# Substitutions in a nanobody designed against a HicB family antitoxin

The target was a HicB family antitoxin from a type II toxin-antitoxin system of Rosenbergiella collisarenosi, possibly a single domain of the full protein.

Target sequence: MKYALKIEFDPNTDSYLATCRDLPLMASVGCTLADCILEASYGLQAAIELEKEQGRPEPIPSKAFDNEYLVAPASNGSF

Starting nanobody (VHH, 116 residues): QVQLVESGGGLVQPGGRLRLSCAASGFTFSVNIMQWYRQSPGTERELVAAINIFGEYKDYGDSVKGRFTISRDNAKTTVYLEMNSLKPEDTATYYCSAVYRGVMYWGRGTQVTVSS

Folding the sequences together gives this model.
């Protein structure tokens, strides 16, 4: 299941910021776009786990806007 | 090495207030979600509050809404919990936690005791 992320570059911090409308607690930062997407996959996983702990269902992903990225949550079970 | 160190716990009377701090170190990058949990003997650990990387979004356990406030200072890599209107049922060990690269890290805890 993939979530739509807004990913924006901030020249003041020289980094990318990813946010998710479906999981507002998730916000991830990376020095490159690829790093930001990787960090966001972990951020999505963490936000979903917190929703489950609070007794809330995993949110249904919204449809991505044209300028958004589709990213899947990282797997549970870190090696 | 990732390390989380809680401080600010203690004994306080009902209706009192405390401020907990959690100093985080050993992260090579900003932590996505920082949290406070608490646990009393014989109970499961429960979420008290969570805050995202910029402090823009916060979540609270139902029993503490309106009384507790989470905040963070990324320059100091520190998360705070302001606890107001404390009740005996708030007595617990309070743990700071952080999610970093899919792993949840925990501090050793700080004791908060609310008793007359």
């Amino acid at each position: 299941m993939k979530y739509a992320l807004k990913i924006e570059f901030d020249p003041n911090t020289d980094s990318y910021l990813a946010t998710c409308r479906d999981l507002p607690l998730m916000a991830s930062v990376g020095c490159t776009l690829a790093d930001c997407i990787l960090e966001a996959s972990y951020g999505l996983q963490a936000a979903i786990e917190l929703e489950k702990e609070q007794g809330r269902p995993e949110p249904i992903p919204s449809k991505a806007f044209d300028n958004e990225y589709l990213v899947a949550p990282a797997s549970n079970g870190s090696f | 090495q990732v390390q989380l160190v809680e401080s600010g716990g203690g004994l306080v009377q009902p209706g009192g207030r405390l401020r907990l701090s959690c100093a985080a170190s050993g992260f090579t990058f900003s932590v996505n979600i920082m949290q406070w949990y608490r646990q009393s003997p014989g109970t499961e650990r429960e979420l008290v509050a969570a805050i995202n990387i910029f402090g823009e979004y916060k979540d609270y356990g139902d029993s503490v809404k309106g009384r507790f406030t989470i905040s963070r200072d990324n320059a100091k890599t520190t998360v705070y919990l302001e606890m107001n209107s404390l009740k005996p049922e708030d007595t617990a060990t309070y743990y700071c936690s952080a999610v970093y690269r899919g792993v949840m890290y925990w501090g050793r805890g700080t004791q908060v005791t609310v008793s007359s």

Residues are numbered sequentially along each chain, not by an antibody scheme. The site on the target combined a helical surface from Leu38 to Gln54 with neighbouring strands and loops, including Leu17 to Thr19 and Pro24 to Val29. All structures were modelled, and every verdict on binding came from a computed assessment of the interface rather than a measurement.

Initially, the binder's CDR1 lay against target Leu25, Ser28, Val29 and the helix, while CDR2 covered Leu17, Pro24, Leu25 and Ala27 and reached Arg56. Framework residues met target Leu50, Glu53 and Gln54, and CDR3 met Glu39 and Ala46. Each trial was made from, and compared with, the best design so far, called the template.

## Trial 1: Ala50Trp/Asn52Tyr

This pair of CDR2 substitutions was predicted to impair binding. In the template, binder Ala50 and Asn52 both rested against target Leu25, and Asn52 hydrogen-bonded to the backbone of target Pro24. The variant could not be placed reliably on the target. Two large rings may have crowded a space fitted to small residues, but their effects were not separated.

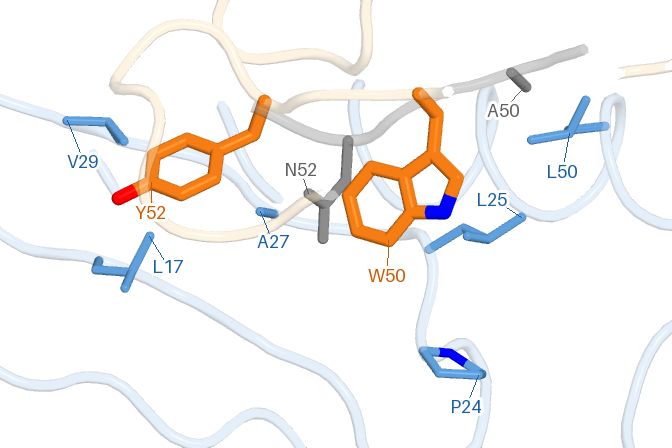
Asn52Tyr and Ala50Trp near target Pro24, Leu25 and Leu50, with old side chains in gray, new ones in orange and target residues in blue. These views use one predicted model apiece and draw its polar contacts as dashes; some don't hold up in repeat predictions, and the text doesn't count them.

## Trial 2: Asn32Tyr/Tyr57His

Predicted binding was impaired by these substitutions. Binder Asn32 in CDR1 had hydrogen-bonded to target Ser28, while Tyr57 in CDR2 had covered target Pro24 and Leu25. No dependable model of the complex emerged. Either extra bulk at position 32 or a smaller, more polar ring at 57 could have been responsible.

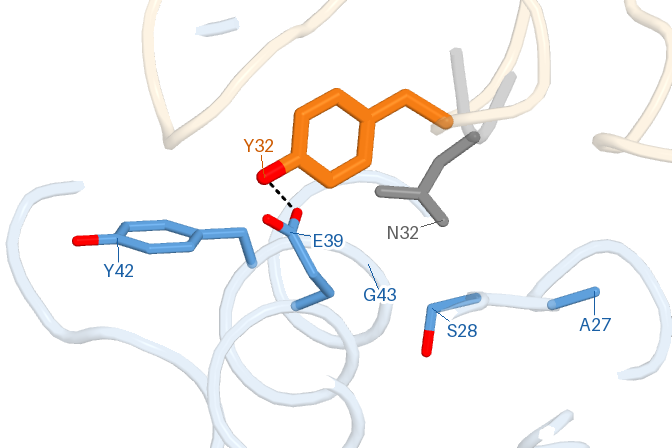
Asn32Tyr with target Ala27, Ser28, Glu39, Tyr42 and Gly43.

## Trial 3: Met104Gln

Met104Gln, in CDR3, was predicted to improve binding and was carried forward. Neither side chain made a consistent contact with the target. Elsewhere, binder Asn32 gained a hydrogen bond to the backbone of target Ala27 and a contact with Gly43, while binder Ala50 left target Leu25. The benefit was presumably indirect, as no contact at position 104 explained it.

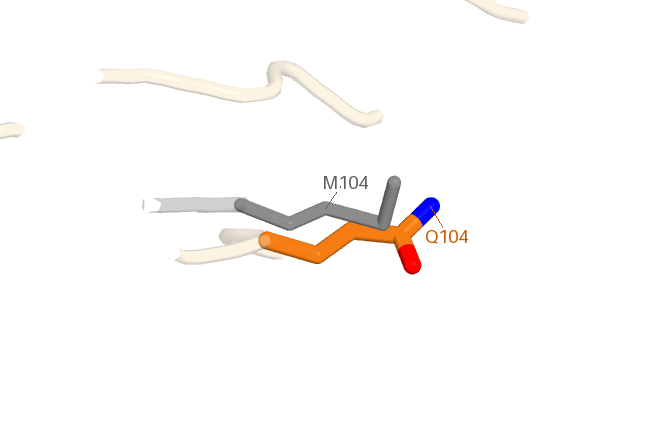
Met104Gln, with no target residue close enough to be drawn.

## Trial 4: Asn32Tyr/Tyr57Phe

Combining Asn32Tyr with Tyr57Phe was predicted to impair binding. Binder Asn32 had hydrogen-bonded to target Ser28 and the Ala27 backbone and had lain against Gly43, whereas tyrosine only grazed target Val29. Binder Phe57 kept the contact with target Pro24 and added Leu25. The contacts therefore pointed to a poor fit of tyrosine at position 32, although it was never tested alone.

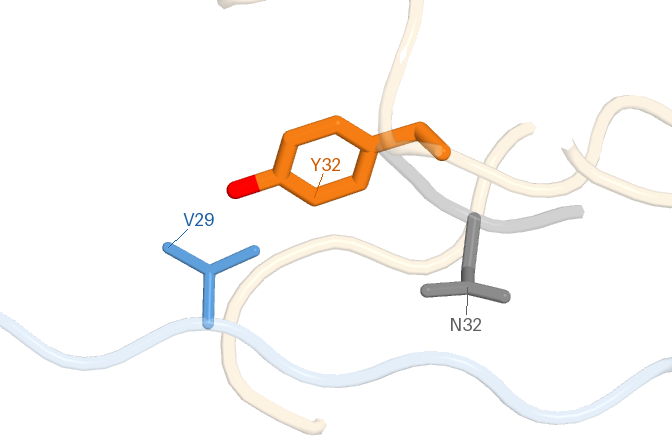
Asn32Tyr near target Val29, with the old binder laid onto the new pose.

## Trial 5: Met34Leu/Gly102Asn

The template was replaced by Met34Leu/Gly102Asn, which was predicted to improve binding. Position 34 in CDR1 made no persistent target contact with either residue. In CDR3, Gly102 had only brushed target Tyr42 and Gln45, but asparagine settled against Tyr42 and hydrogen-bonded to the Ala74 backbone.

Binder Ile53 also gained contact with target Ser28, and binder Phe54 with Thr19 and Ala27, while binder Asn32 lost its hydrogen bonds. With the interface shifting in several places, the gain could not be assigned to either substitution.

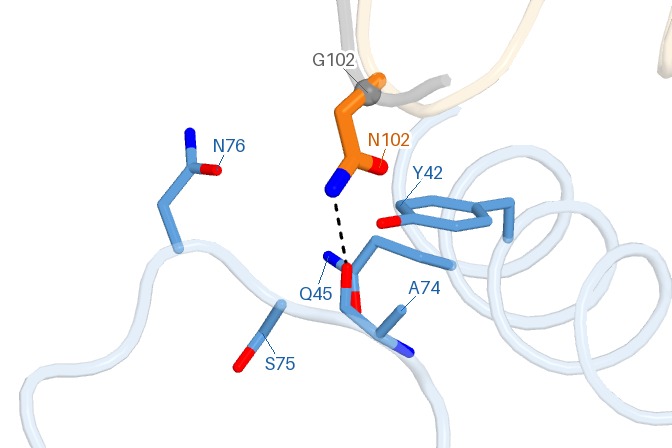
Gly102Asn with target Tyr42, Gln45 and Ala74.

## Trial 6: Asn52Val/Arg101Val

Placing valine at both positions was predicted to impair binding severely. Binder Asn52 had hydrogen-bonded to the target Pro24 backbone and touched Leu25 and Ala27. Binder Arg101, in CDR3, had formed a salt bridge with target Glu39 and leaned on Tyr42. A valine side chain can make neither polar interaction, which may explain why the variant found no credible binding position.

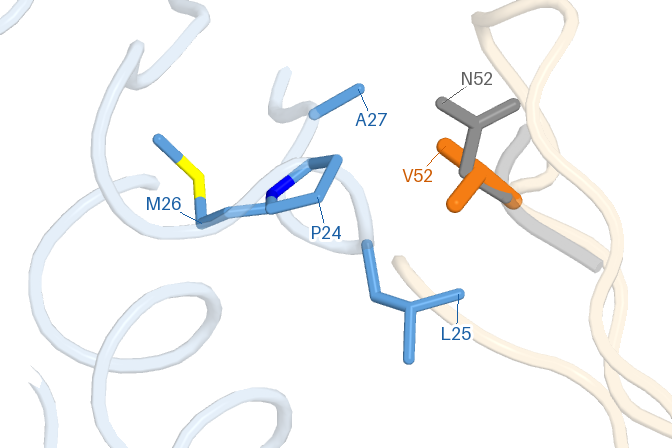
Asn52Val with target Pro24, Leu25 and Ala27.

## Trial 7: Asp59Gly

On its own, this CDR2 substitution was predicted to impair binding greatly. Binder Asp59 had formed a salt bridge with target Arg56, hydrogen-bonded to Gln54 and touched Leu50. Glycine kept none of these contacts, and the backbone of binder Tyr60 also lost its hydrogen bond to target Gln54. The aspartate's interactions apparently outweighed any repulsion from nearby target Glu51, although glycine's flexibility may have added to the loss.

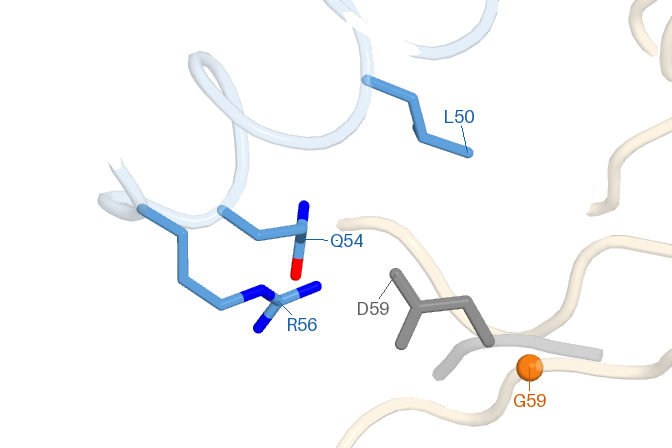
Asp59Gly with target Leu50, Gln54 and Arg56.

## Trial 8: Ser30Gly/Arg101Thr

The prediction for this pair was impaired binding. Position 30 in CDR1 was marginal to the interface before and after. Binder Thr101 still met target Tyr42 but could not form the salt bridge with Glu39, and neighbouring binder Asn102 lost its hydrogen bond to the target Ala74 backbone. Loss of the positive charge was the likelier cause, though it was not isolated.

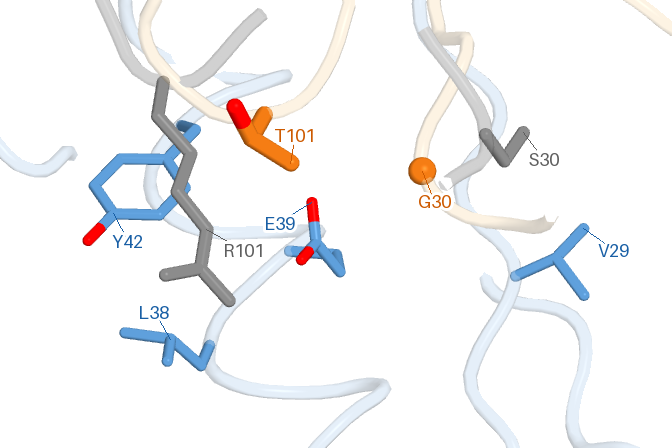
Arg101Thr and Ser30Gly with target Val29, Leu38, Glu39 and Tyr42.

## Trial 9: Ile33Val/Asn52Ile

A large impairment of binding was predicted for Ile33Val/Asn52Ile. Binder Ile33, in CDR1, had sat among target Leu25, Ala46, Ala47 and Leu50, and Asn52 had hydrogen-bonded to the target Pro24 backbone. The modelled complex was too uncertain for new contacts to be assigned. Valine may have underfilled the hydrophobic patch, while isoleucine could not supply the hydrogen bond.

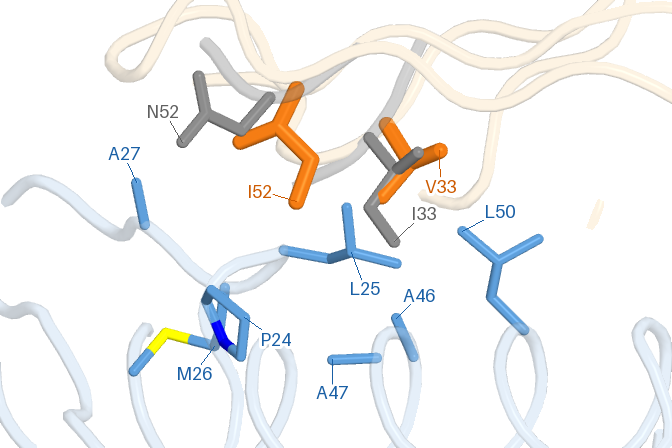
Asn52Ile and Ile33Val with target Pro24, Leu25, Ala46, Ala47 and Leu50.

## Trial 10: Lys58Ala/Tyr100Arg

These substitutions were predicted to improve binding markedly and became part of the template. In CDR2, Lys58 had only skimmed target Leu25, and alanine made no lasting contact. In CDR3, the hydrogen bond from Tyr100 to target Glu39 became a salt bridge from Arg100. Binder Asn32 also gained a hydrogen bond to Glu39, and binder Arg101 reached target Leu38. Additional positive charge beside the glutamate was a plausible explanation, but a contribution from Lys58Ala could not be excluded.

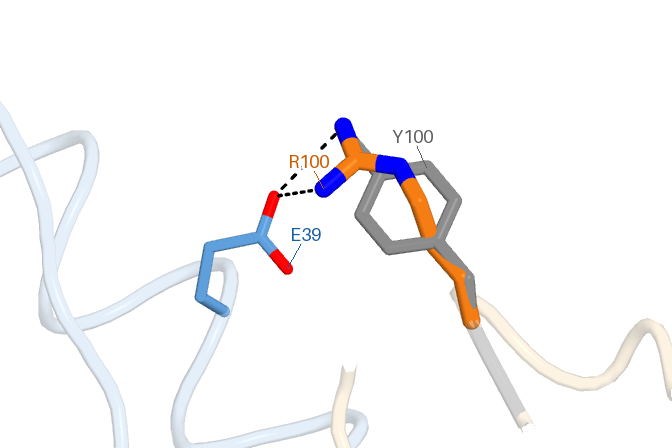
Tyr100Arg with target Glu39.

## Trial 11: Tyr57Ile

Replacing Tyr57 with isoleucine was predicted to impair binding. Both side chains contacted target Pro24 and Leu25, so the visible losses lay elsewhere. Binder Asn52 lost its hydrogen bond to the Pro24 backbone, Ala50 its contact with Leu25, and Asn32 its hydrogen bond to target Glu39. The flat tyrosine ring may have seated CDR2 better than a branched aliphatic group could.

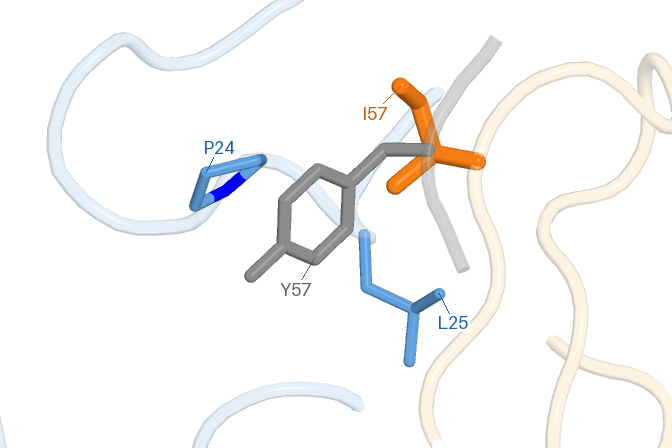
Tyr57Ile with target Pro24 and Leu25.

## Trial 12: Asn102His

Asn102His left predicted binding essentially unchanged, and the template was retained. Like asparagine, histidine lay against target Tyr42 and hydrogen-bonded to the Ala74 backbone. It gave up a hydrogen bond to the target Ser75 backbone and added contacts with Gln45 and Asn76, an exchange that brought no evident advantage.

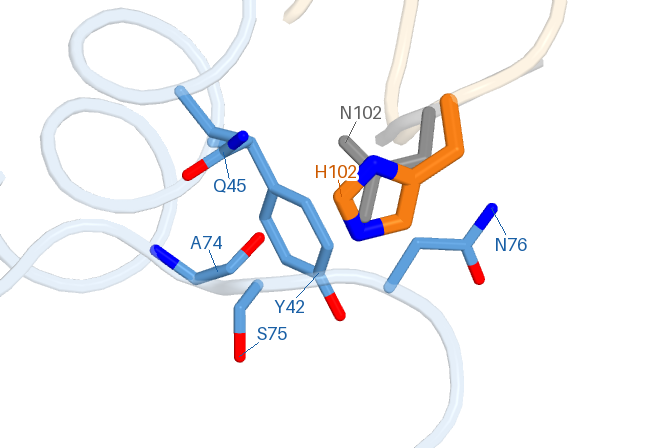
Asn102His with target Tyr42, Gln45, Ala74, Ser75 and Asn76.

## Trial 13: Ile53Tyr/Asn102Leu

Together, these substitutions were predicted to impair binding. In CDR2, Tyr53 kept the contact with target Ala27 but exchanged Ser28 for Val29. Binder Leu102 touched target Tyr42, Gln45 and Asn76 without asparagine's hydrogen bonds to the target backbone. Binder Asn32 lost its contacts with target Glu39 and Tyr42, and Arg101 its contact with Leu38. The bulkier side chains may have displaced neighbouring loops, but neither could be singled out.

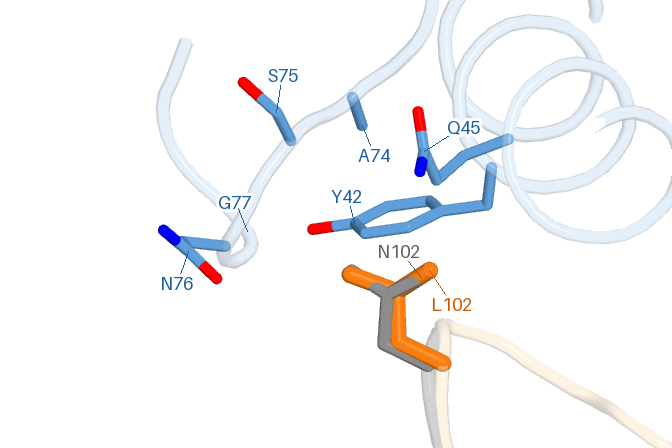
Asn102Leu with target Tyr42, Gln45, Ala74, Ser75 and Asn76.

## Trial 14: Val31Lys/Asn32Ser/Ile53Val

This triple substitution was predicted to improve binding and was carried forward. In CDR1, Lys31 reached target Val29, where valine had made no regular contact, while Ser32 gave up asparagine's contacts with target Glu39, Tyr42 and Gly43. Binder Val53 retained target Ala27 but not Ser28.

Binder Phe54 moved from target Val29 to Ser28, Leu47 gained Glu53 and Asp59 gained Leu25, while binder Ile33 left Ala46 and Ala47. This suggested a modest reseating of the nanobody, but the mixed gains and losses did not clearly explain the improvement.

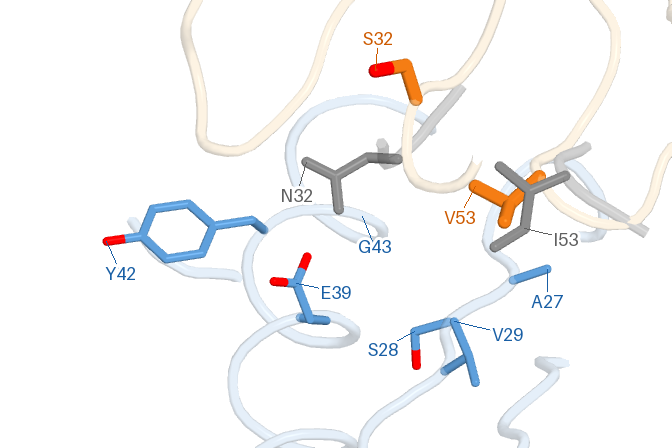
Asn32Ser and Ile53Val with target Ala27, Ser28, Val29, Glu39, Tyr42 and Gly43.

## Trial 15: Asn52Ala/Arg101Lys

Binding was predicted to be strongly impaired by this pair. Binder Lys101 preserved both the salt bridge with target Glu39 and the contact with Tyr42. Binder Ala52 kept target Leu25 but lost Ala27 and the hydrogen bond to the Pro24 backbone, and nearby Phe54 slipped from target Thr19 and Ser28 toward Val29. Position 52 was thus the more probable cause, consistent with every earlier replacement there, although none was made alone.

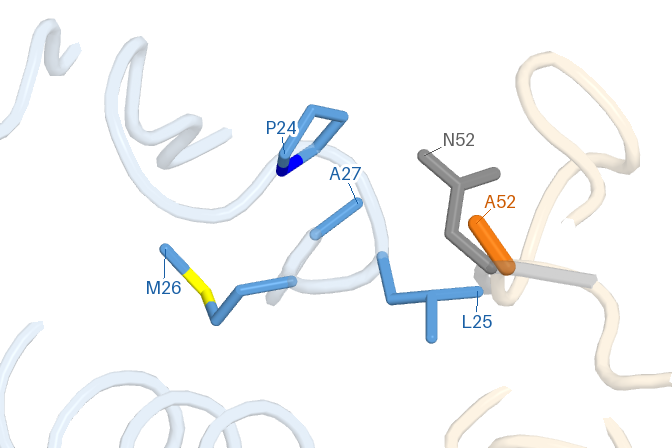
Asn52Ala with target Pro24, Leu25 and Ala27.

## Trial 16: Asn102Gly

Restoring glycine made no appreciable difference to predicted binding, so the template kept Asn102. Glycine lost the hydrogen bond to the target Ala74 backbone and had only fleeting contact with Tyr42. The asparagine's contacts therefore seemed dispensable in this template, a further reason not to credit them with the gain in trial 5.

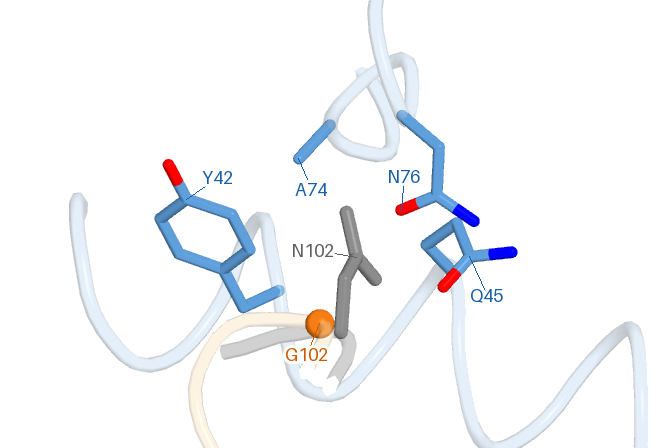
Asn102Gly with target Tyr42, Gln45, Ala74 and Asn76.

## Final design

The best design came from trial 14 and carried Val31Lys/Asn32Ser/Met34Leu/Ile53Val/Lys58Ala/Tyr100Arg/Gly102Asn/Met104Gln. Its interface was modelled with confidence, and its predicted binding was greatly improved over that of the starting nanobody.

Final sequence: QVQLVESGGGLVQPGGRLRLSCAASGFTFSKSILQWYRQSPGTERELVAAINVFGEYADYGDSVKGRFTISRDNAKTTVYLEMNSLKPEDTATYYCSAVRRNVQYWGRGTQVTVSS

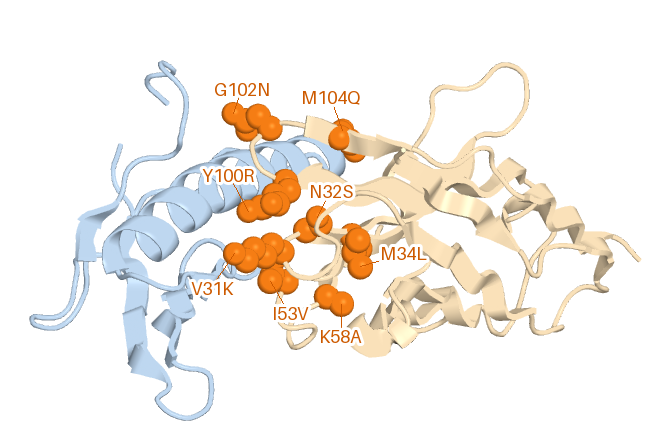
The final complex, with the target in pale blue, the binder in pale orange and side chains that differ from the start as orange spheres.

## What the predictions favored at this site

The predictions favored charged partners at both ends of the target helix. Binder Asp59, paired with target Arg56, had the strongest support from a single substitution. Arginines at binder positions 100 and 101 suited target Glu39, although that evidence came from paired substitutions.

Against the target's Pro24 to Ala27 loop, the favored arrangement was a compact hydrogen-bond donor at binder position 52 (asparagine), an aromatic ring at 57 (tyrosine), and small or aliphatic residues at 50 and 53. Binder Phe54 covered target Leu17 and Thr19, while Ile33, Gln35, Tyr37, Leu47 and Val99 lined the helix around target Ala46, Leu50 and Glu53. These contacts were present in the final model, but their individual importance was untested.

Binder position 102 accepted asparagine, histidine or glycine, and position 32 accepted serine in combination with other substitutions. The changes to avoid, according to the predictions, were removing Asp59 and replacing Tyr57 with isoleucine. With less certainty, they also included replacing Asn52, neutralizing position 101 and introducing large aromatic side chains at 32, 50 or 53.